Engineer: The target is a fungal DUF423-domain-containing protein, with this sequence: MDRETFWKIGASYGAAAVALGAFGAHGLKRHINDPARIANWNTAAHYQLIHAVVVLVAGDHPVAASLLTAGMTMFSGSIYALTLDPARFRFMGPITPLGGLLMIAGWVTLAFSKSGNATRAMRL

The starting minibinder is: SNPLRDFFEQQLEEQKEMLEELKEEKKEAKKKGGKKGKKKVKEIEAEIKWNKFGMATTIIVLNLLA

Predicted complex (target, then binder):
Amino acid sequence: MDRETFWKIGASYGAAAVALGAFGAHGLKRHINDPARIANWNTAAHYQLIHAVVVLVAGDHPVAASLLTAGMTMFSGSIYALTLDPARFRFMGPITPLGGLLMIAGWVTLAFSKSGNATRAMRL
Amino acid sequence: SNPLRDFFEQQLEEQKEMLEELKEEKKEAKKKGGKKGKKKVKEIEAEIKWNKFGMATTIIVLNLLA
């Protein structure tokens, strides 16, 4: 994947995170009374937004951007599914911590990487 | 407290509860027996392994967040 693709992924996931967070605040409470499940949903949307921003700017680091994208999709996606229908999606339980591990791996990859085009643009 | 650490601690407890539910489902499938019962037991055993993998992964994440 190239920088343009990660830009579009980050922007799209960011927009989705805002919409999903708004649903968690206003719509989800009409169908679910358990505060813990609503809190899980809001955590998923919050982390999705944070990681979408990182993916948006991580185009020069495709390994990290891929890990962050896959991890964010697995972490937040599994939480959304488990919140809506825990019995149907019970097989997604292990996907959530695996997504968390991939997100951590993506951040570690960035920590050991160069800053990319921002560093190049600042060179004389 | 760290909200992400709290989330994964709760997830580990839910995974422990699911493991016990799967063990009960396995026990019931063994009682049925036959070809269908044996197939169901194998499916549940695969679910148990998957759940244990998730529990191990959750523990690793919790240690990284400590």
């Amino acid at each position: 994947m190239d920088r343009e693709t990660f830009w579009k992924i980050g922007a799209s996931y960011g927009a989705a995170a805002v919409a999903l967070g708004a649903f968690g605040a206003h719509g989800l409470k009409r169908h679910i009374n358990d505060p813990a499940r609503i809190a899980n949903w809001n955590t998923a949307a919050h982390y999705q937004l944070i990681h979408a921003v990182v993916v948006l700017v991580a185009g020069d680091h495709p390994v990290a951007a891929s890990l962050l994208t896959a991890g964010m999709t697995m972490f937040s996606g599994s939480i959304y599914a488990l919140t809506l229908d825990p019995a149907r999606f019970r097989f997604m339980g292990p996907i959530t911590p695996l997504g968390g591990l991939l997100m951590i791996a993506g951040w570690v990859t960035l920590a050991f990487s160069k800053s990319g085009n921002a560093t190049r643009a600042m060179r004389l | 407290s760290n909200p992400l650490r709290d989330f994964f601690e709760q997830q580990l407890e839910e995974q422990k509860e699911m493991l016990e539910e799967l063990k009960e489902e396995k026990k019931e499938a063994k009682k049925k027996g036959g070809k269908k019962g044996k197939k169901k037991v194998k499916e549940i055993e695969a679910e148990i392994k998957w759940n244990k993998f998730g529990m191990a992964t959750t523990i690793i994440v919790l240690n990284l967040l400590a």

Analyst: All structures and binding effects discussed here are computed predictions, and none is a measurement.

Engineer: What does W50S do in the binder's second helix?

Analyst: Predicted affinity falls sharply. W50 lies against the target's P94 and hydrogen-bonds to the backbone of its F91, whereas with serine the binder cannot be placed reliably. Tryptophan offers a broad ring and a hydrogen-bond donor together, and serine is probably too short to supply either contact. W50 stays.

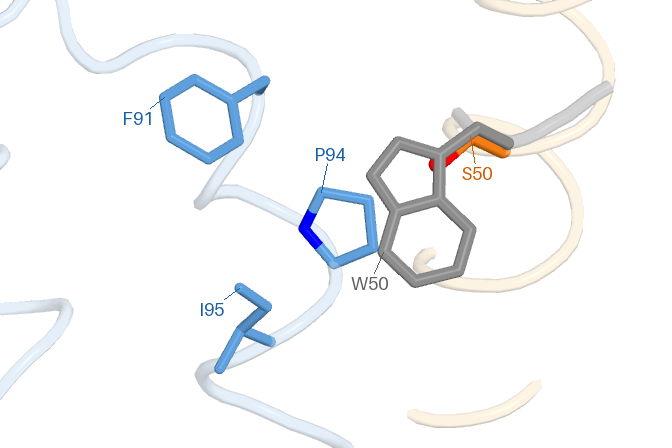
W50S beside target F91, P94 and I95, with the old side chain gray, the new one orange and target residues blue. Each close-up shows one of several predicted models, with close polar atoms joined by dashes; only those that persist from model to model count as bonds in the text.

Engineer: How about F8H in the first helix, together with F53V in the second?

Analyst: That design underperforms in silico and is dropped. F8 nestles against the target's F75, T96 and P97, while the more polar histidine only grazes F75. Binder V61 also loses target P97. Position 53 has no steady contact before or after, so lost nonpolar packing at position 8 is a plausible cause, though the replacements are not separated.

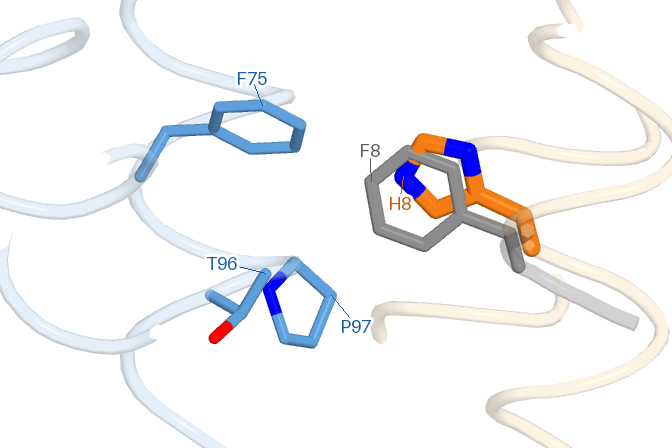
F8H with target F75, T96 and P97.

Engineer: What happens with E47D in the second helix?

Analyst: It is expected to be a weaker binder, so E47 remains. Both glutamate and the shorter aspartate form a salt bridge with the target's R90, and the contacts alone do not explain the difference.

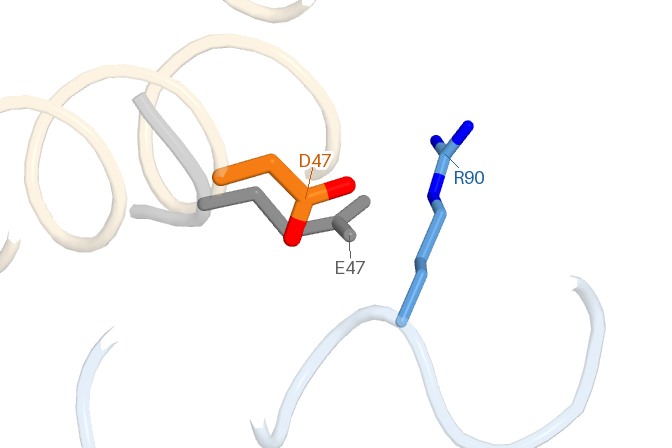
E47D with target R90.

Engineer: And Q11M, in the first helix?

Analyst: Predicted affinity is about the same. Q11 brushes the target's G93 and T96, and methionine settles more fully against T96 and P97. The added nonpolar contact brings no evident benefit, and the parent sequence keeps glutamine.

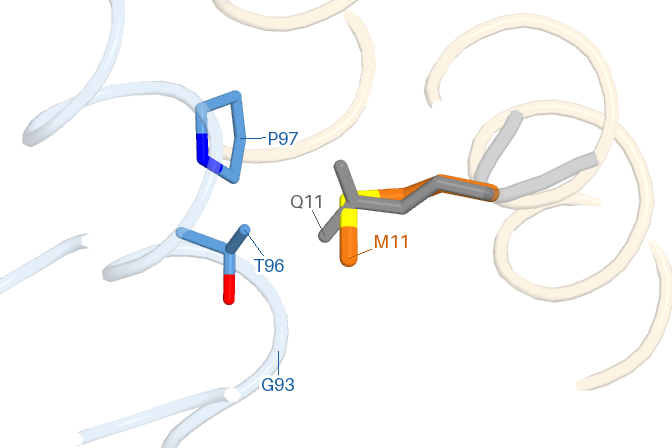
Q11M with target G93, T96 and P97.

Engineer: What comes of T58R in the second helix?

Analyst: This design underperforms badly in silico and is discarded. T58 rests against the target's P97, but with arginine no dependable binding arrangement emerges. A long, charged side chain probably cannot fit where compact threonine meets the nonpolar proline ring.

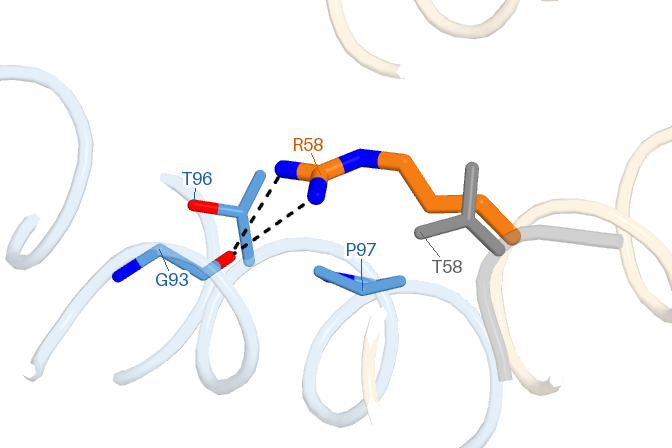
T58R with target G93, T96 and P97.

Engineer: How does I44L, also in the second helix, compare?

Analyst: Predicted affinity rises, and this becomes the parent sequence. I44 has no steady contact with the target, while leucine just reaches its R90. So light a touch hardly explains the gain. Leucine generally suits a helix better than isoleucine, which branches near the backbone, and that may contribute.

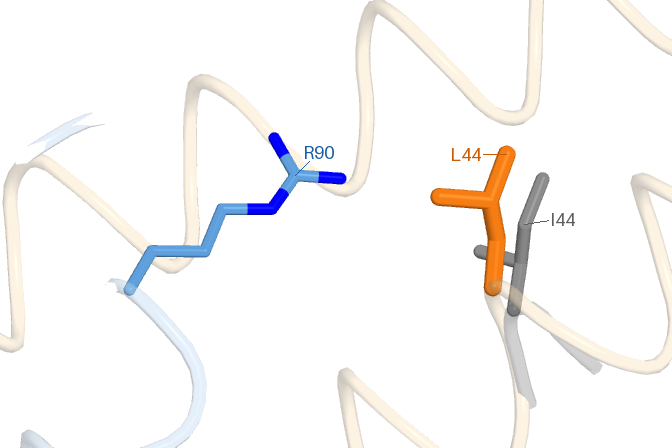
I44L with target R90.

Engineer: From that parent sequence, what about L44D with F53V?

Analyst: The pair is expected to give a weaker binder and is not kept. Aspartate loses leucine's light contact with the target's R90 and forms no salt bridge in return. F53 now leans on the target's L98, a contact that valine lacks. Binder K40 also comes close to R90, bringing positive charges together. Any of these could contribute.

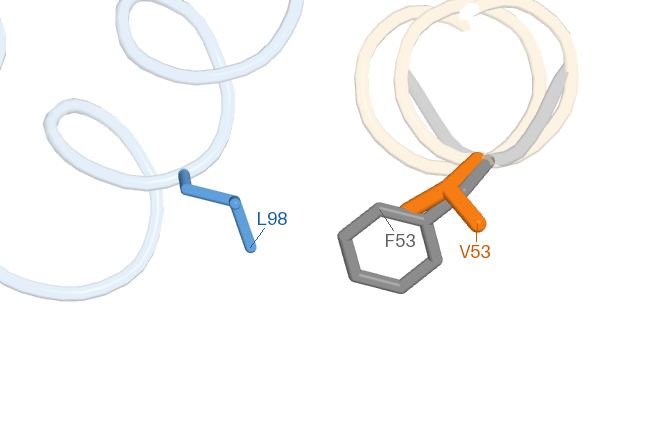
F53V with target L98.

Engineer: What does E47D do with L44 in place?

Analyst: It underperforms the parent sequence in silico, so glutamate is retained. Here E47 pairs with the target's R90, while aspartate makes no steady contact. Glutamate's extra carbon may let it reach the arginine more comfortably, which could also apply to the earlier design, where the shorter bridge survives.

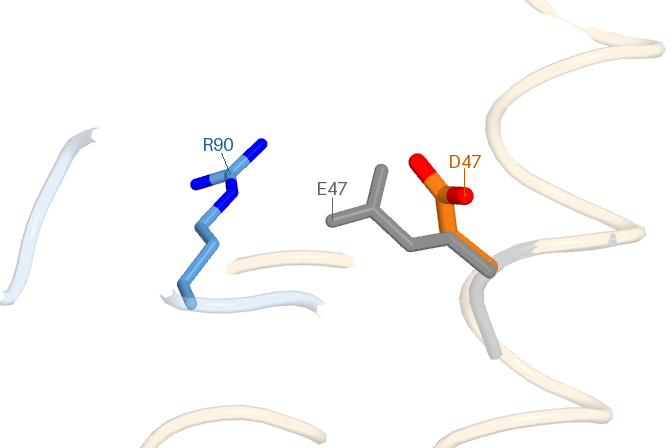
E47D in the L44 background, with target R90.

Engineer: What is the effect of N51H in the second helix?

Analyst: It is expected to be a stronger binder and takes over as the parent sequence. N51 only skims the target's P94. Histidine rests against that proline and hydrogen-bonds to the backbone of target R90. Like neighboring binder W50, it combines a flat ring with a polar nitrogen, which seems to suit a surface offering both proline and accessible backbone.

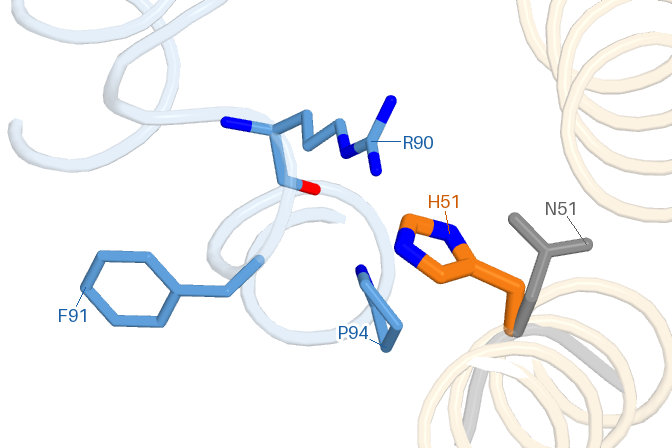
N51H with target R90, F91 and P94.

Engineer: Farther along that helix, how does V61I fare?

Analyst: Predicted affinity hardly moves, and valine stays. V61 touches the target's P97 and L101, and isoleucine extends this to G100 and I104. Meanwhile, binder L4 loses target F75, binder F8 loses target T96, and binder T58 loses target P97. The gains and losses may offset each other.

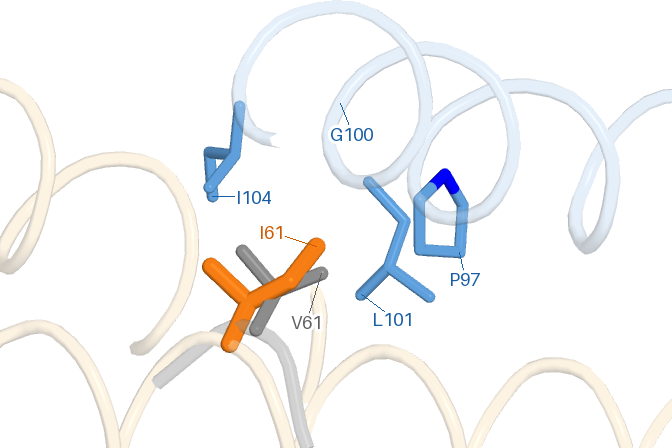
V61I with target P97, G100, L101 and I104.

Engineer: And T57Y, one turn back?

Analyst: In silico, it underperforms, so T57 is kept. Threonine and tyrosine both meet the target's P97, L98 and L101. Binder I60 gains contact with target L101, but binder F53 loses target L98. The bulky ring may disturb its neighbors' packing, although these contacts do not settle the cause.

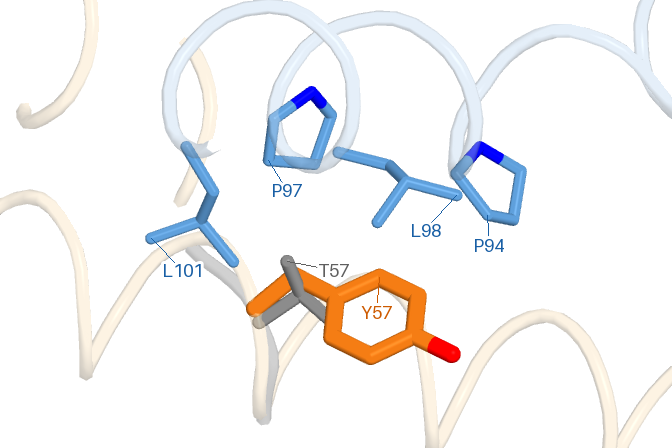
T57Y with target P94, P97, L98 and L101.

Engineer: What about L22P and E25N together in the first helix?

Analyst: The design is expected to be a much weaker binder, and neither replacement is carried forward. Position 22 grazes the target's R90 either way, but neutral asparagine gives up E25's salt bridge to it. Binder H51 trades its backbone hydrogen bond and its contact with target P94 for packing against R90, while binder M18 gains a backbone hydrogen bond to R90. Proline also tends to disrupt helices, so both distortion and lost charge pairing may matter.

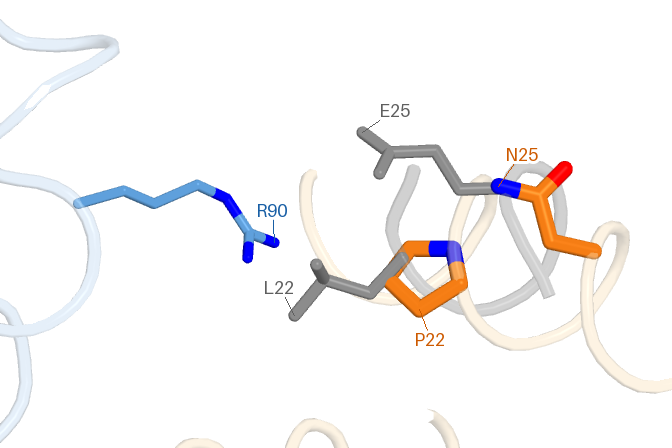
L22P and E25N with target R90.

Engineer: How does P3G, near the binder's N-terminus, do alongside L22K?

Analyst: Predicted affinity falls, and the parent sequence stands. Glycine brushes the target's N40, where proline has no steady contact, and lysine loses L22's slight touch on target R90. The binder shifts, so that its E14 and E21 pair with R90 in place of E25 and E47. Binder Q15 gains target P94, and binder F7 loses target F75. The new salt bridges apparently do not compensate, and neither replacement can be blamed alone.

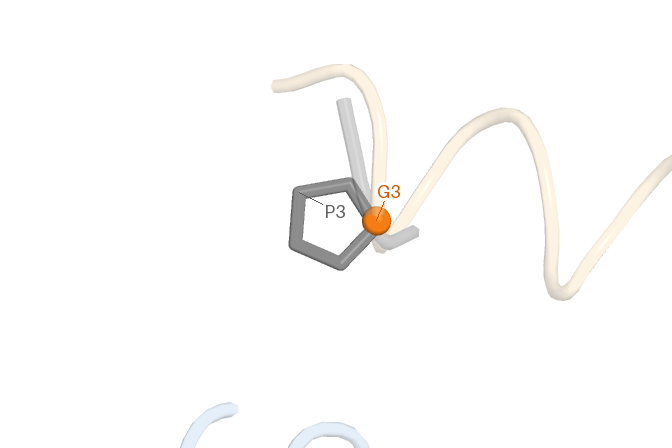
P3G with the old binder overlaid on the new pose, and no target residue near enough to be drawn.

Engineer: What does L4V do at the start of the first helix?

Analyst: The design performs about equally in silico and is not adopted. L4 contacts the target's Y47 and F75, while the shorter valine keeps only Y47. Binder F7 picks up target T43, and binder F8 loses target T96. The position seems to tolerate a smaller nonpolar side chain.

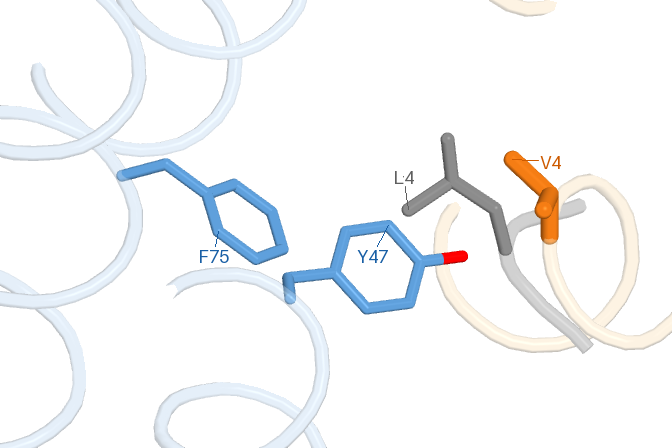
L4V with target Y47 and F75.

Engineer: And L4F combined with Q11H?

Analyst: This design outperforms the parent sequence in silico and replaces it. Phenylalanine keeps the target's Y47 and F75 and also reaches M103, plausibly filling out an aromatic, nonpolar patch. Where glutamine only brushes target G93 and T96, histidine sits against both and hydrogen-bonds to the G93 backbone, which glycine leaves accessible. Neither replacement appears alone, so the credit belongs to the pair.

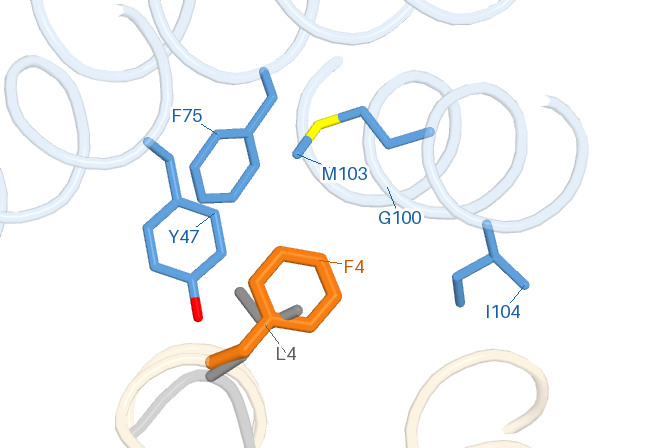
L4F with target Y47, F75, G100, M103 and I104.

Engineer: What follows from F7L in the same helix?

Analyst: Predicted affinity is essentially level, and F7 remains. Leucine preserves contact with the target's N40, F75 and I79, exchanging T96 for T43. Binder H51 loses its packing against target P94, and binder L64 loses target I104. Nonpolar bulk at position 7 appears sufficient without an aromatic ring.

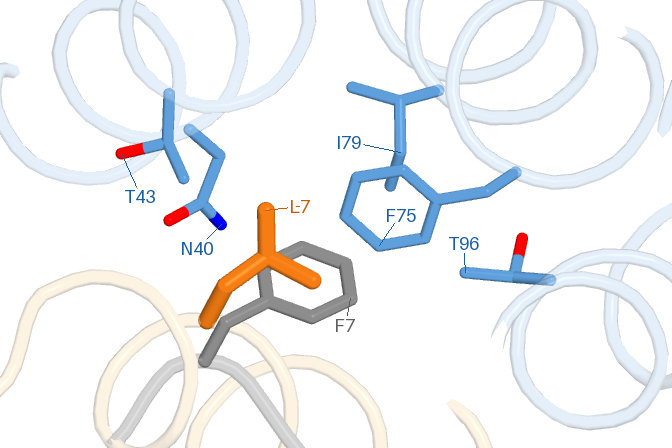
F7L with target N40, T43, F75, I79 and T96.

Engineer: How does V61I behave now that F4 and H11 are present?

Analyst: It is expected to bind about as well as the parent sequence, which is retained. Isoleucine again adds the target's G100 and I104 to P97 and L101, but binder L64 loses I104. The extra bulk may simply redistribute the packing.

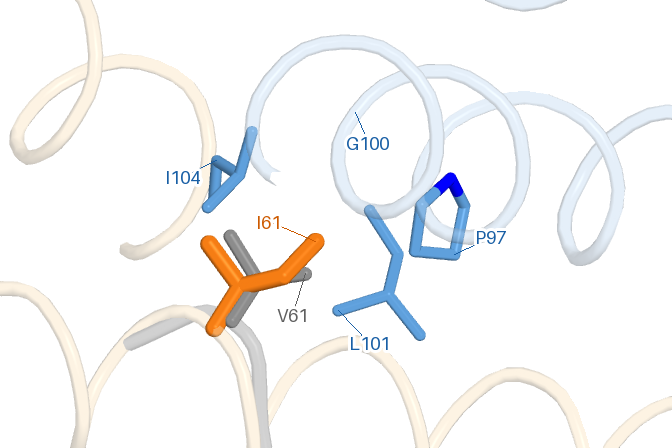
V61I in the F4 and H11 background, with target P97, G100, L101 and I104.

Engineer: Which design is best overall?

Analyst: The one carrying L4F, Q11H, I44L and N51H. It is expected to be a far stronger binder than the starting design, and its interface is predicted with confidence. Its sequence is: SNPFRDFFEQHLEEQKEMLEELKEEKKEAKKKGGKKGKKKVKELEAEIKWHKFGMATTIIVLNLLA

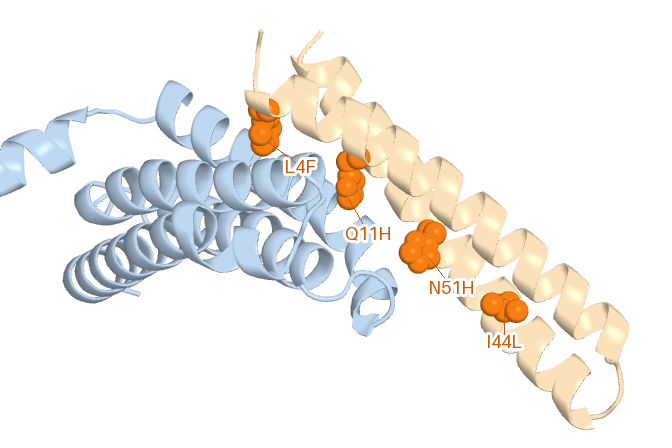
The final complex, with the target pale blue, the binder pale orange and side chains that differ from the start as orange spheres.

Engineer: What does this target want from a binder?

Analyst: The predictions favor nonpolar coverage from both helices. Binder F4, F7 and F8 gather around target F75, with valine tolerated at 4 and leucine at 7. Binder F53, T57, T58, V61 and L64 cover target P97, L98, L101 and I104, with compact side chains preferred at 57 and 58 and valine or isoleucine acceptable at 61.

Along target R90 to P94, they favor rings that also hydrogen-bond to backbone: binder W50, H51 and, in combination with F4, H11. Target R90 pairs with binder E25 and E47, and glutamate is preferred over aspartate at 47. Nearby, leucine is favored over isoleucine at binder position 44.

The predictions argue against serine at 50, arginine at 58 and tyrosine at 57. With less certainty, because these come in pairs, they discourage a polar residue at 8, proline within the first helix and removing the charge at 25. Extra contacts do not reliably raise predicted affinity, especially when existing ones are lost in exchange.